A nanobody against an HTH LytTR-type domain

The target was an HTH LytTR-type domain-containing protein from Erysipelotrichaceae: MKIHIELIEDENDEEIIIKTKDITKEVKDIQKFIQNRLKGVKRLVLYKDEEELFVPVEQILFFETSTDGVYAHTKNDAYVVKLRLYELEKELPDSFMRVSKSTIINLSKIMSLQKNITSSSLVRFMNSVKEVYVSRMYYKELKLRLHERSYYE

The starting nanobody, numbered sequentially along the chain, was: DVQLVESGGGLVQPGGSLRLSCAYSGSTSNIDSIDWYRQAPGKERELVAGIFFGVYGDADSTNYADSVKGRFTISRDSAKNTVYLQMNSLKPEDTAVYYCNAEVVTASSAADYWGQGTQVTVSS

This is the structural model for those sequences.
């Protein structure tokens, strides 16, 4: 199956076309993957110091629940989110994944996954000193999804 | 912090049944999972069964060690803050001290909390 990318002028004309002889399981899996990648919000309204900020989701590293609310973390900052973590989970694109009861991470921003010998694993993000823990429930799925999103030799 | 108290252990004949209880208290809202482990004399502690707490209306999910599948059932009564391990068709090799563990994970921290254990002895 060949992949072609064509640059166009009008973003309203963007399309994905799958040309195939038969609708196989592989073709259906590709279609489902693309539909899930296109699903989800592109920007969130976040809050800091009575200011509303309209932030592209790709700038967000992770969300966490703390004692005083839900926070969205970017490279250097944290902003209040006026949504519950489970509401975010439903609306975010499939590049985001829950990794504990209190944390959702952006898989596209992960630099490393470090397995702890005892139980909990640690995620580090690209271009940030921020780190988050992953519960053992989610470790296997997280590792699988990170490998699926990565090129192998 | 989370406090865990196991109960329900005892002496039982092969083929018998026991139900263990793990009562959890303290800062329980952040518990990700409760797991049962066991440790026989001279052996390492091993996972027996785990229950991952569902969030916001989702069902809990469970897992089991191969050695206990089909014989043991883990369940939760969230109103009583208690996790149960129903052990059926008990064998002498199930003899061990059984411990419950609670995993609590936030973005900035991870912790495991352990109970004191309850003895299960399967002997004729």
């Amino acid at each position: 199956m060949k992949i072609h990318i064509e640059l166009i002028e009008d973003e309203n004309d963007e399309e994905i076309i799958i040309k195939t002889k038969d609708i196989t399981k592989e073709v259906k899996d590709i279609q489902k993957f693309i539909q899930n990648r296109l699903k989800g919000v592109k920007r969130l309204v976040l809050y800091k110091d009575e200011e509303e900020l309209f932030v592209p989701v790709e700038q967000i590293l992770f969300f966490e629940t703390s004692t005083d609310g839900v926070y969205a973390h970017t490279k250097n900052d944290a902003y209040v989110v006026k949504l519950r973590l489970y509401e975010l989970e439903k609306e975010l694109p499939d590049s985001f994944m829950r990794v504990s009861k209190s944390t959702i991470i952006n898989l596209s921003k992960i630099m490393s996954l470090q397995k702890n010998i005892t139980s909990s694993s640690l995620v580090r993000f690209m271009n940030s000193v921020k780190e988050v823990y992953v519960s053992r429930m989610y470790y296997k799925e997280l590792k699988l999804r990170l490998h699926e999103r990565s090129y192998y030799e | 912090d989370v406090q865990l108290v196991e109960s329900g252990g005892g002496l039982v004949q092969p083929g018998g049944s026991l139900r263990l209880s793990c009562a959890y208290s303290g800062s329980t809202s952040n518990i990700d999972s409760i797991d049962w482990y066991r440790q026989a004399p001279g052996k390492e502690r091993e996972l027996v069964a785990g229950i991952f707490f569902g969030v916001y209306g989702d069902a809990d999910s469970t897992n089991y060690a191969d050695s206990v599948k089909g014989r043991f059932t883990i369940s939760r009564d969230s109103a009583k803050n208690t996790v149960y391990l129903q052990m059926n068709s008990l064998k002498p090799e199930d003899t061990a001290v059984y411990y419950c563990n609670a995993e609590v994970v936030t973005a900035s921290s991870a912790a495991d909390y352990w109970g004191q254990g309850t003895q299960v002895t399967v002997s004729s």

All structures and effects described here were computed rather than measured, and may not reflect real binding.

With E to D at position 103 and S to I at 109, predicted binding held steady. In CDR3, the shorter D103 kept the salt bridge to target R136 and hydrogen-bonded to S119 instead of S120, while I109, like the serine, only grazed target Y133. The starting design remained the reference.

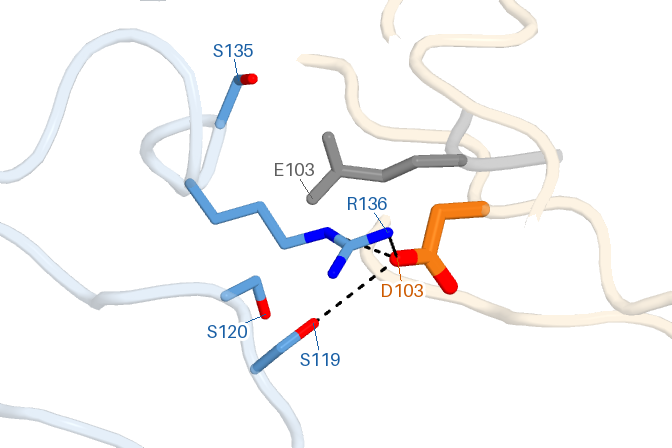
E to D at position 103 (old side chain gray, new orange), with target S119, S120, S135 and R136 in blue. In every panel, a dashed line is a polar contact in that particular model; the discussion ignores those that don't recur across predictions.

The variant with D to E at position 35 and S to R at 108 was computed to bind better, and became the reference. E35 in CDR1 retained the salt bridge to target R136 on a longer side chain, and R108 in CDR3 formed a new one with target E64. Either could have supplied the gain.

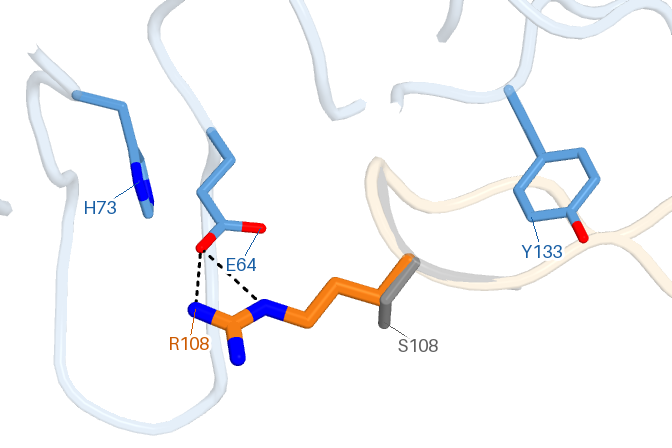
S to R at position 108, with target E64, H73 and Y133.

Given V to I at position 105 and D to G at 112, the nanobody was expected to bind less strongly. I105 still lay against target S100, Y133 and S135 but lost V134 and a backbone hydrogen bond to S102. Glycine removed the salt bridge from 112 to target R136, so both substitutions were plausible culprits.

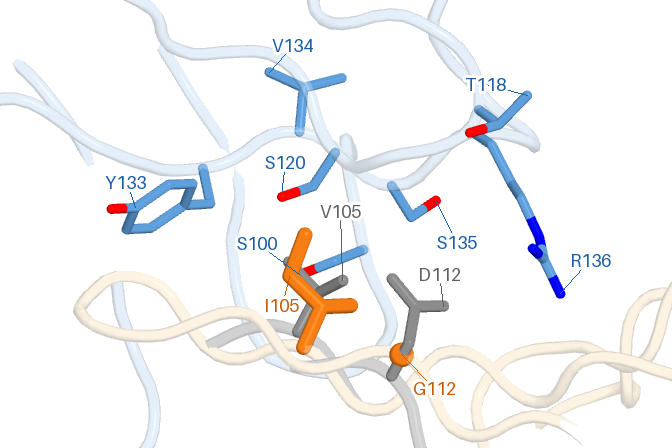
V to I at position 105 and D to G at 112, with target S100, Y133, S135 and R136.

Introducing I to L at position 31 and R to F at 108 left modelled binding about the same. Residue 31 stayed at the fringe of target K101. F108 traded the salt bridge for packing against target F62 and E64, suggesting that a charge there was not essential.

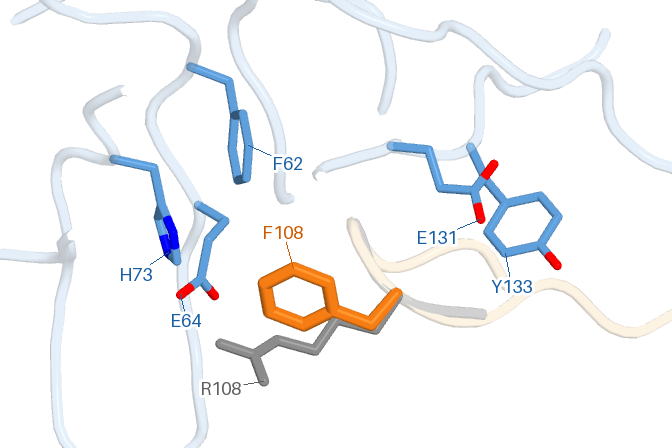
R to F at position 108, with target F62, E64 and Y133.

Set against the reference, S to L at position 29 with S to A at 109 was indistinguishable in predicted binding. L29 gave up a backbone hydrogen bond to target K101 at no evident cost, and residue 109 still only brushed target Y133.

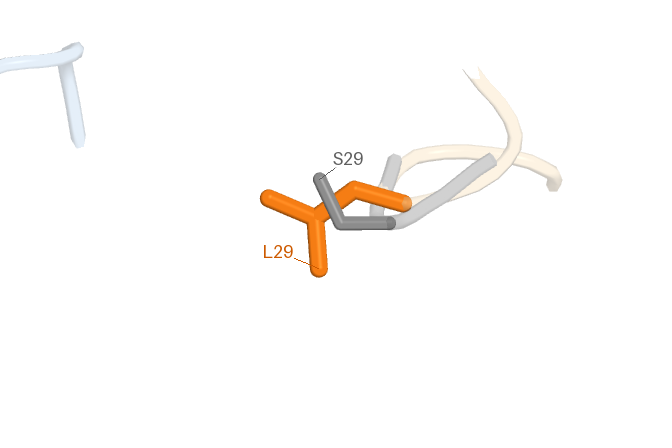
S to L at position 29, with no target residue close enough to draw.

With E to D at position 35 and A to P at 110, the binder was expected to hold less tightly. D35 still paired with target R136, and P110 touched target S120 as well as Y133. The contacts offered no clear explanation.

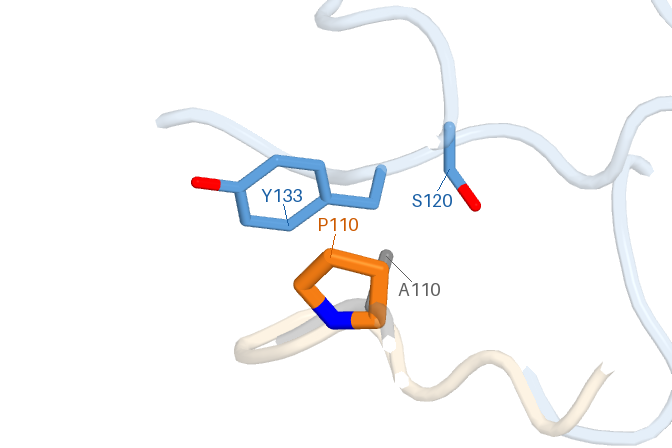
A to P at position 110, with target S120 and Y133.

Combining S to G at position 29 with E to D at 35 gave looser predicted binding. The backbone hydrogen bond from 29 to target K101 and the salt bridge from 35 to R136 both survived, though binder V55 lost target R98. D35 had now featured in two setbacks, hinting that glutamate's extra reach suited the arginine better.

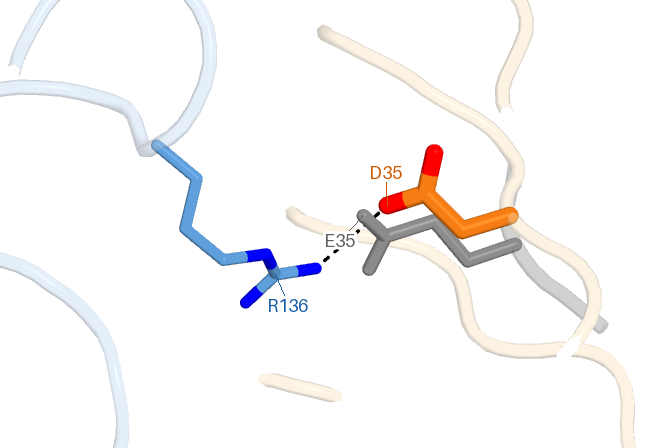
E to D at position 35, with target R136.

The variant carrying D to E at position 32 and F to I at 53 was superior in the model and became the reference. E32 kept its hydrogen bond to the backbone of target K101, added one to S135, and rested against S100 and K101. In CDR2, I53 met K101 where phenylalanine had made no lasting contact. A closer fit around this lysine probably outweighed losses elsewhere.

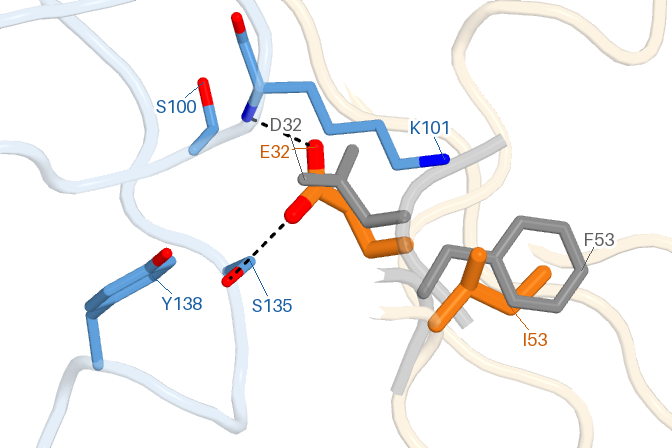
D to E at position 32 and F to I at 53, with target S100, K101 and S135.

After E to Q at position 35 and E to W at 103, the nanobody was predicted to bind far less strongly. Q35 disengaged, and W103 merely leaned on target R136, without the glutamate's salt bridge or hydrogen bonds. Binder N101 and D112 also let go of R136, so the acidic cluster around it apparently came apart.

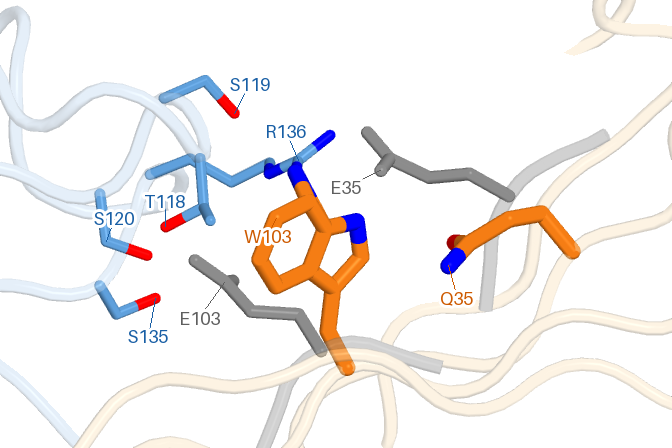
E to W at position 103 and E to Q at 35, with target S120, S135 and R136.

Introducing I to S at position 31 and E to P at 32 loosened modelled binding sharply. S31 preserved a backbone hydrogen bond to target K101, but P32 lost the glutamate's hold on S100, K101 and S135. Proline, short and unable to hydrogen-bond through its side chain, was the likelier cause.

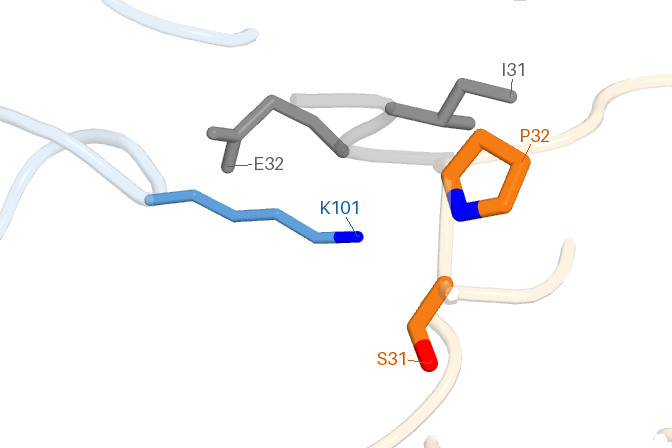
E to P at position 32 and I to S at 31, with target K101 and the old binder laid onto the new pose.

Compared with the reference, F to E at position 52 with A to I at 107 was computed to be far inferior. E52 still touched target M137. I107 lay against target F62 and E64 but lost the alanine's backbone hydrogen bonds to T103 and Y133, and binder R108 parted from E64. The branched side chain may have pushed CDR3 off the target's strands, although a charge beside methionine could also have hurt.

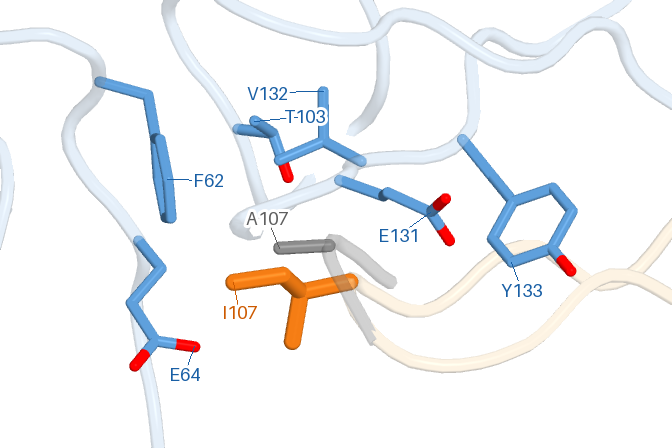
A to I at position 107, with target F62, E64, T103 and Y133.

With E to Y at position 32 and S to A at 109, expected binding was far weaker. The complex could not be placed reliably, leaving no new contacts to interpret. Since A109 had been tolerated earlier, suspicion fell on tyrosine replacing the glutamate beside target K101 and S135.

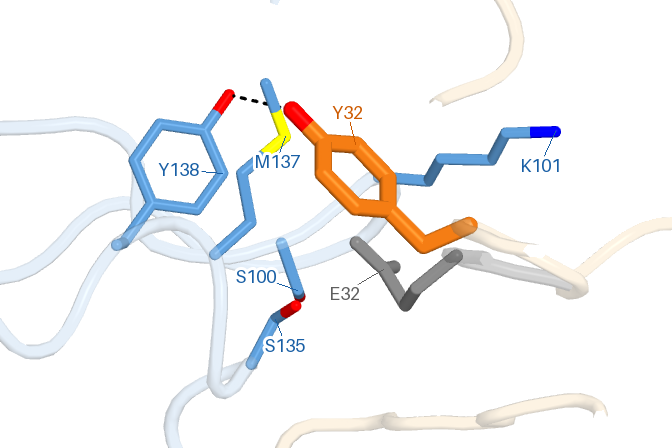
E to Y at position 32, with target S100, K101 and S135.

Introducing S to G at position 33 and F to A at 52 tightened predicted binding, giving a new reference. A52 still contacted target M137, and G33 grazed it. Binder E35 now reached M137 too, while the hydrogen bond to target S135 passed from E32 to E103. The smaller residues may have let the surfaces settle closer.

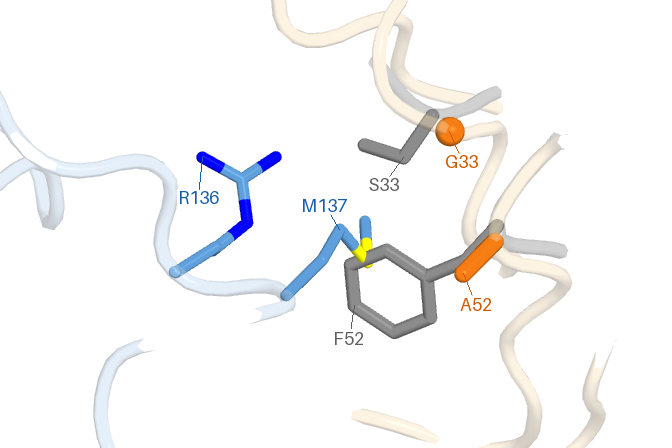
F to A at position 52 and S to G at 33, with target R136 and M137.

The variant with A to H at position 59 and A to S at 110 roughly matched the reference in computed binding. Residue 59 in CDR2 had no persistent target contact either way, and the small serine sat against target Y133 as alanine had.

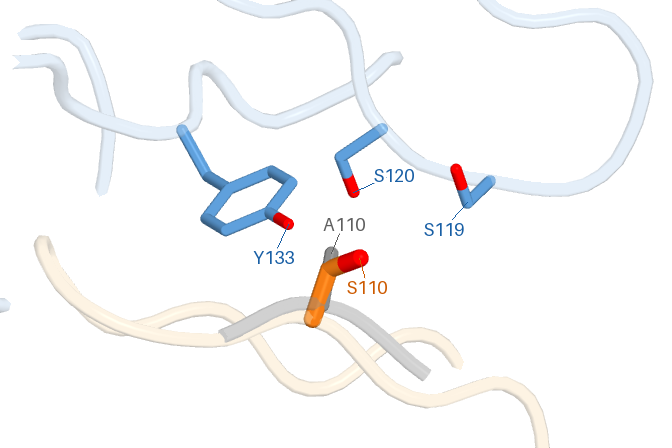
A to S at position 110, with target S119, S120 and Y133.

Given V to F at position 105 and A to T at 110, the binder was predicted to hold far less strongly. Both larger residues added contact with target S120, and F105 also with V134, yet binder A107 lost its packing against E64 and V132 and its hydrogen bond to T103. The added bulk probably unseated that part of CDR3.

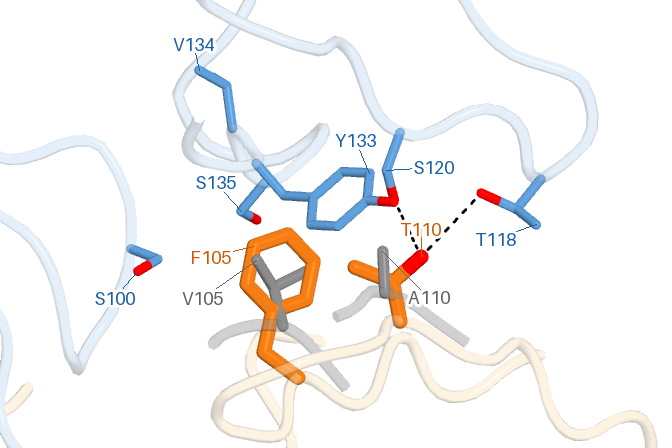
V to F at position 105 and A to T at 110, with target S120, Y133 and V134.

The best design carried E32, G33, E35, A52, I53 and R108, and was predicted to bind far better than the start, with a confidently modelled interface: DVQLVESGGGLVQPGGSLRLSCAYSGSTSNIEGIEWYRQAPGKERELVAGIAIGVYGDADSTNYADSVKGRFTISRDSAKNTVYLQMNSLKPEDTAVYYCNAEVVTARSAADYWGQGTQVTVSS

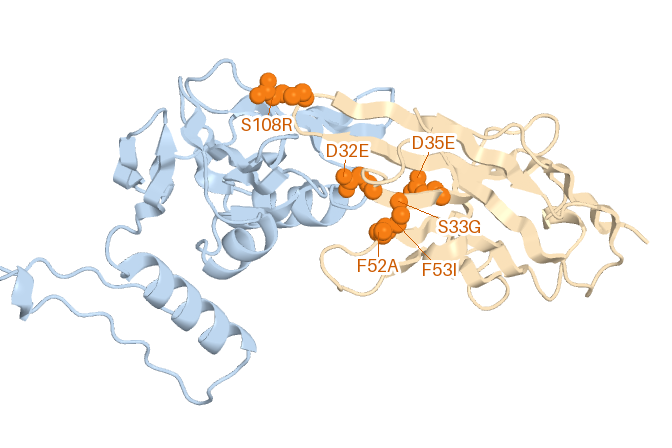
The final complex, target pale blue and binder pale orange, with side chains that differ from the start as orange spheres.

Substitutions always came in pairs, so individual preferences remained inferences. Above all, the predictions favored acids around target R136: glutamate at binder position 35, glutamate or aspartate at 103, and aspartate at 112. Near target K101 they favored E32 with I53, and beside M137 the small G33 and A52. Along the strand bearing target Y133 they favored compact residues, namely V105, A107 with its backbone hydrogen bonds, and alanine or serine at 110. Position 108 accepted arginine or phenylalanine, and 29, 59 and 109 appeared permissive. The changes to avoid were removing the acids around R136, putting proline or tyrosine at 32, and adding bulk at 105, 107 or 110.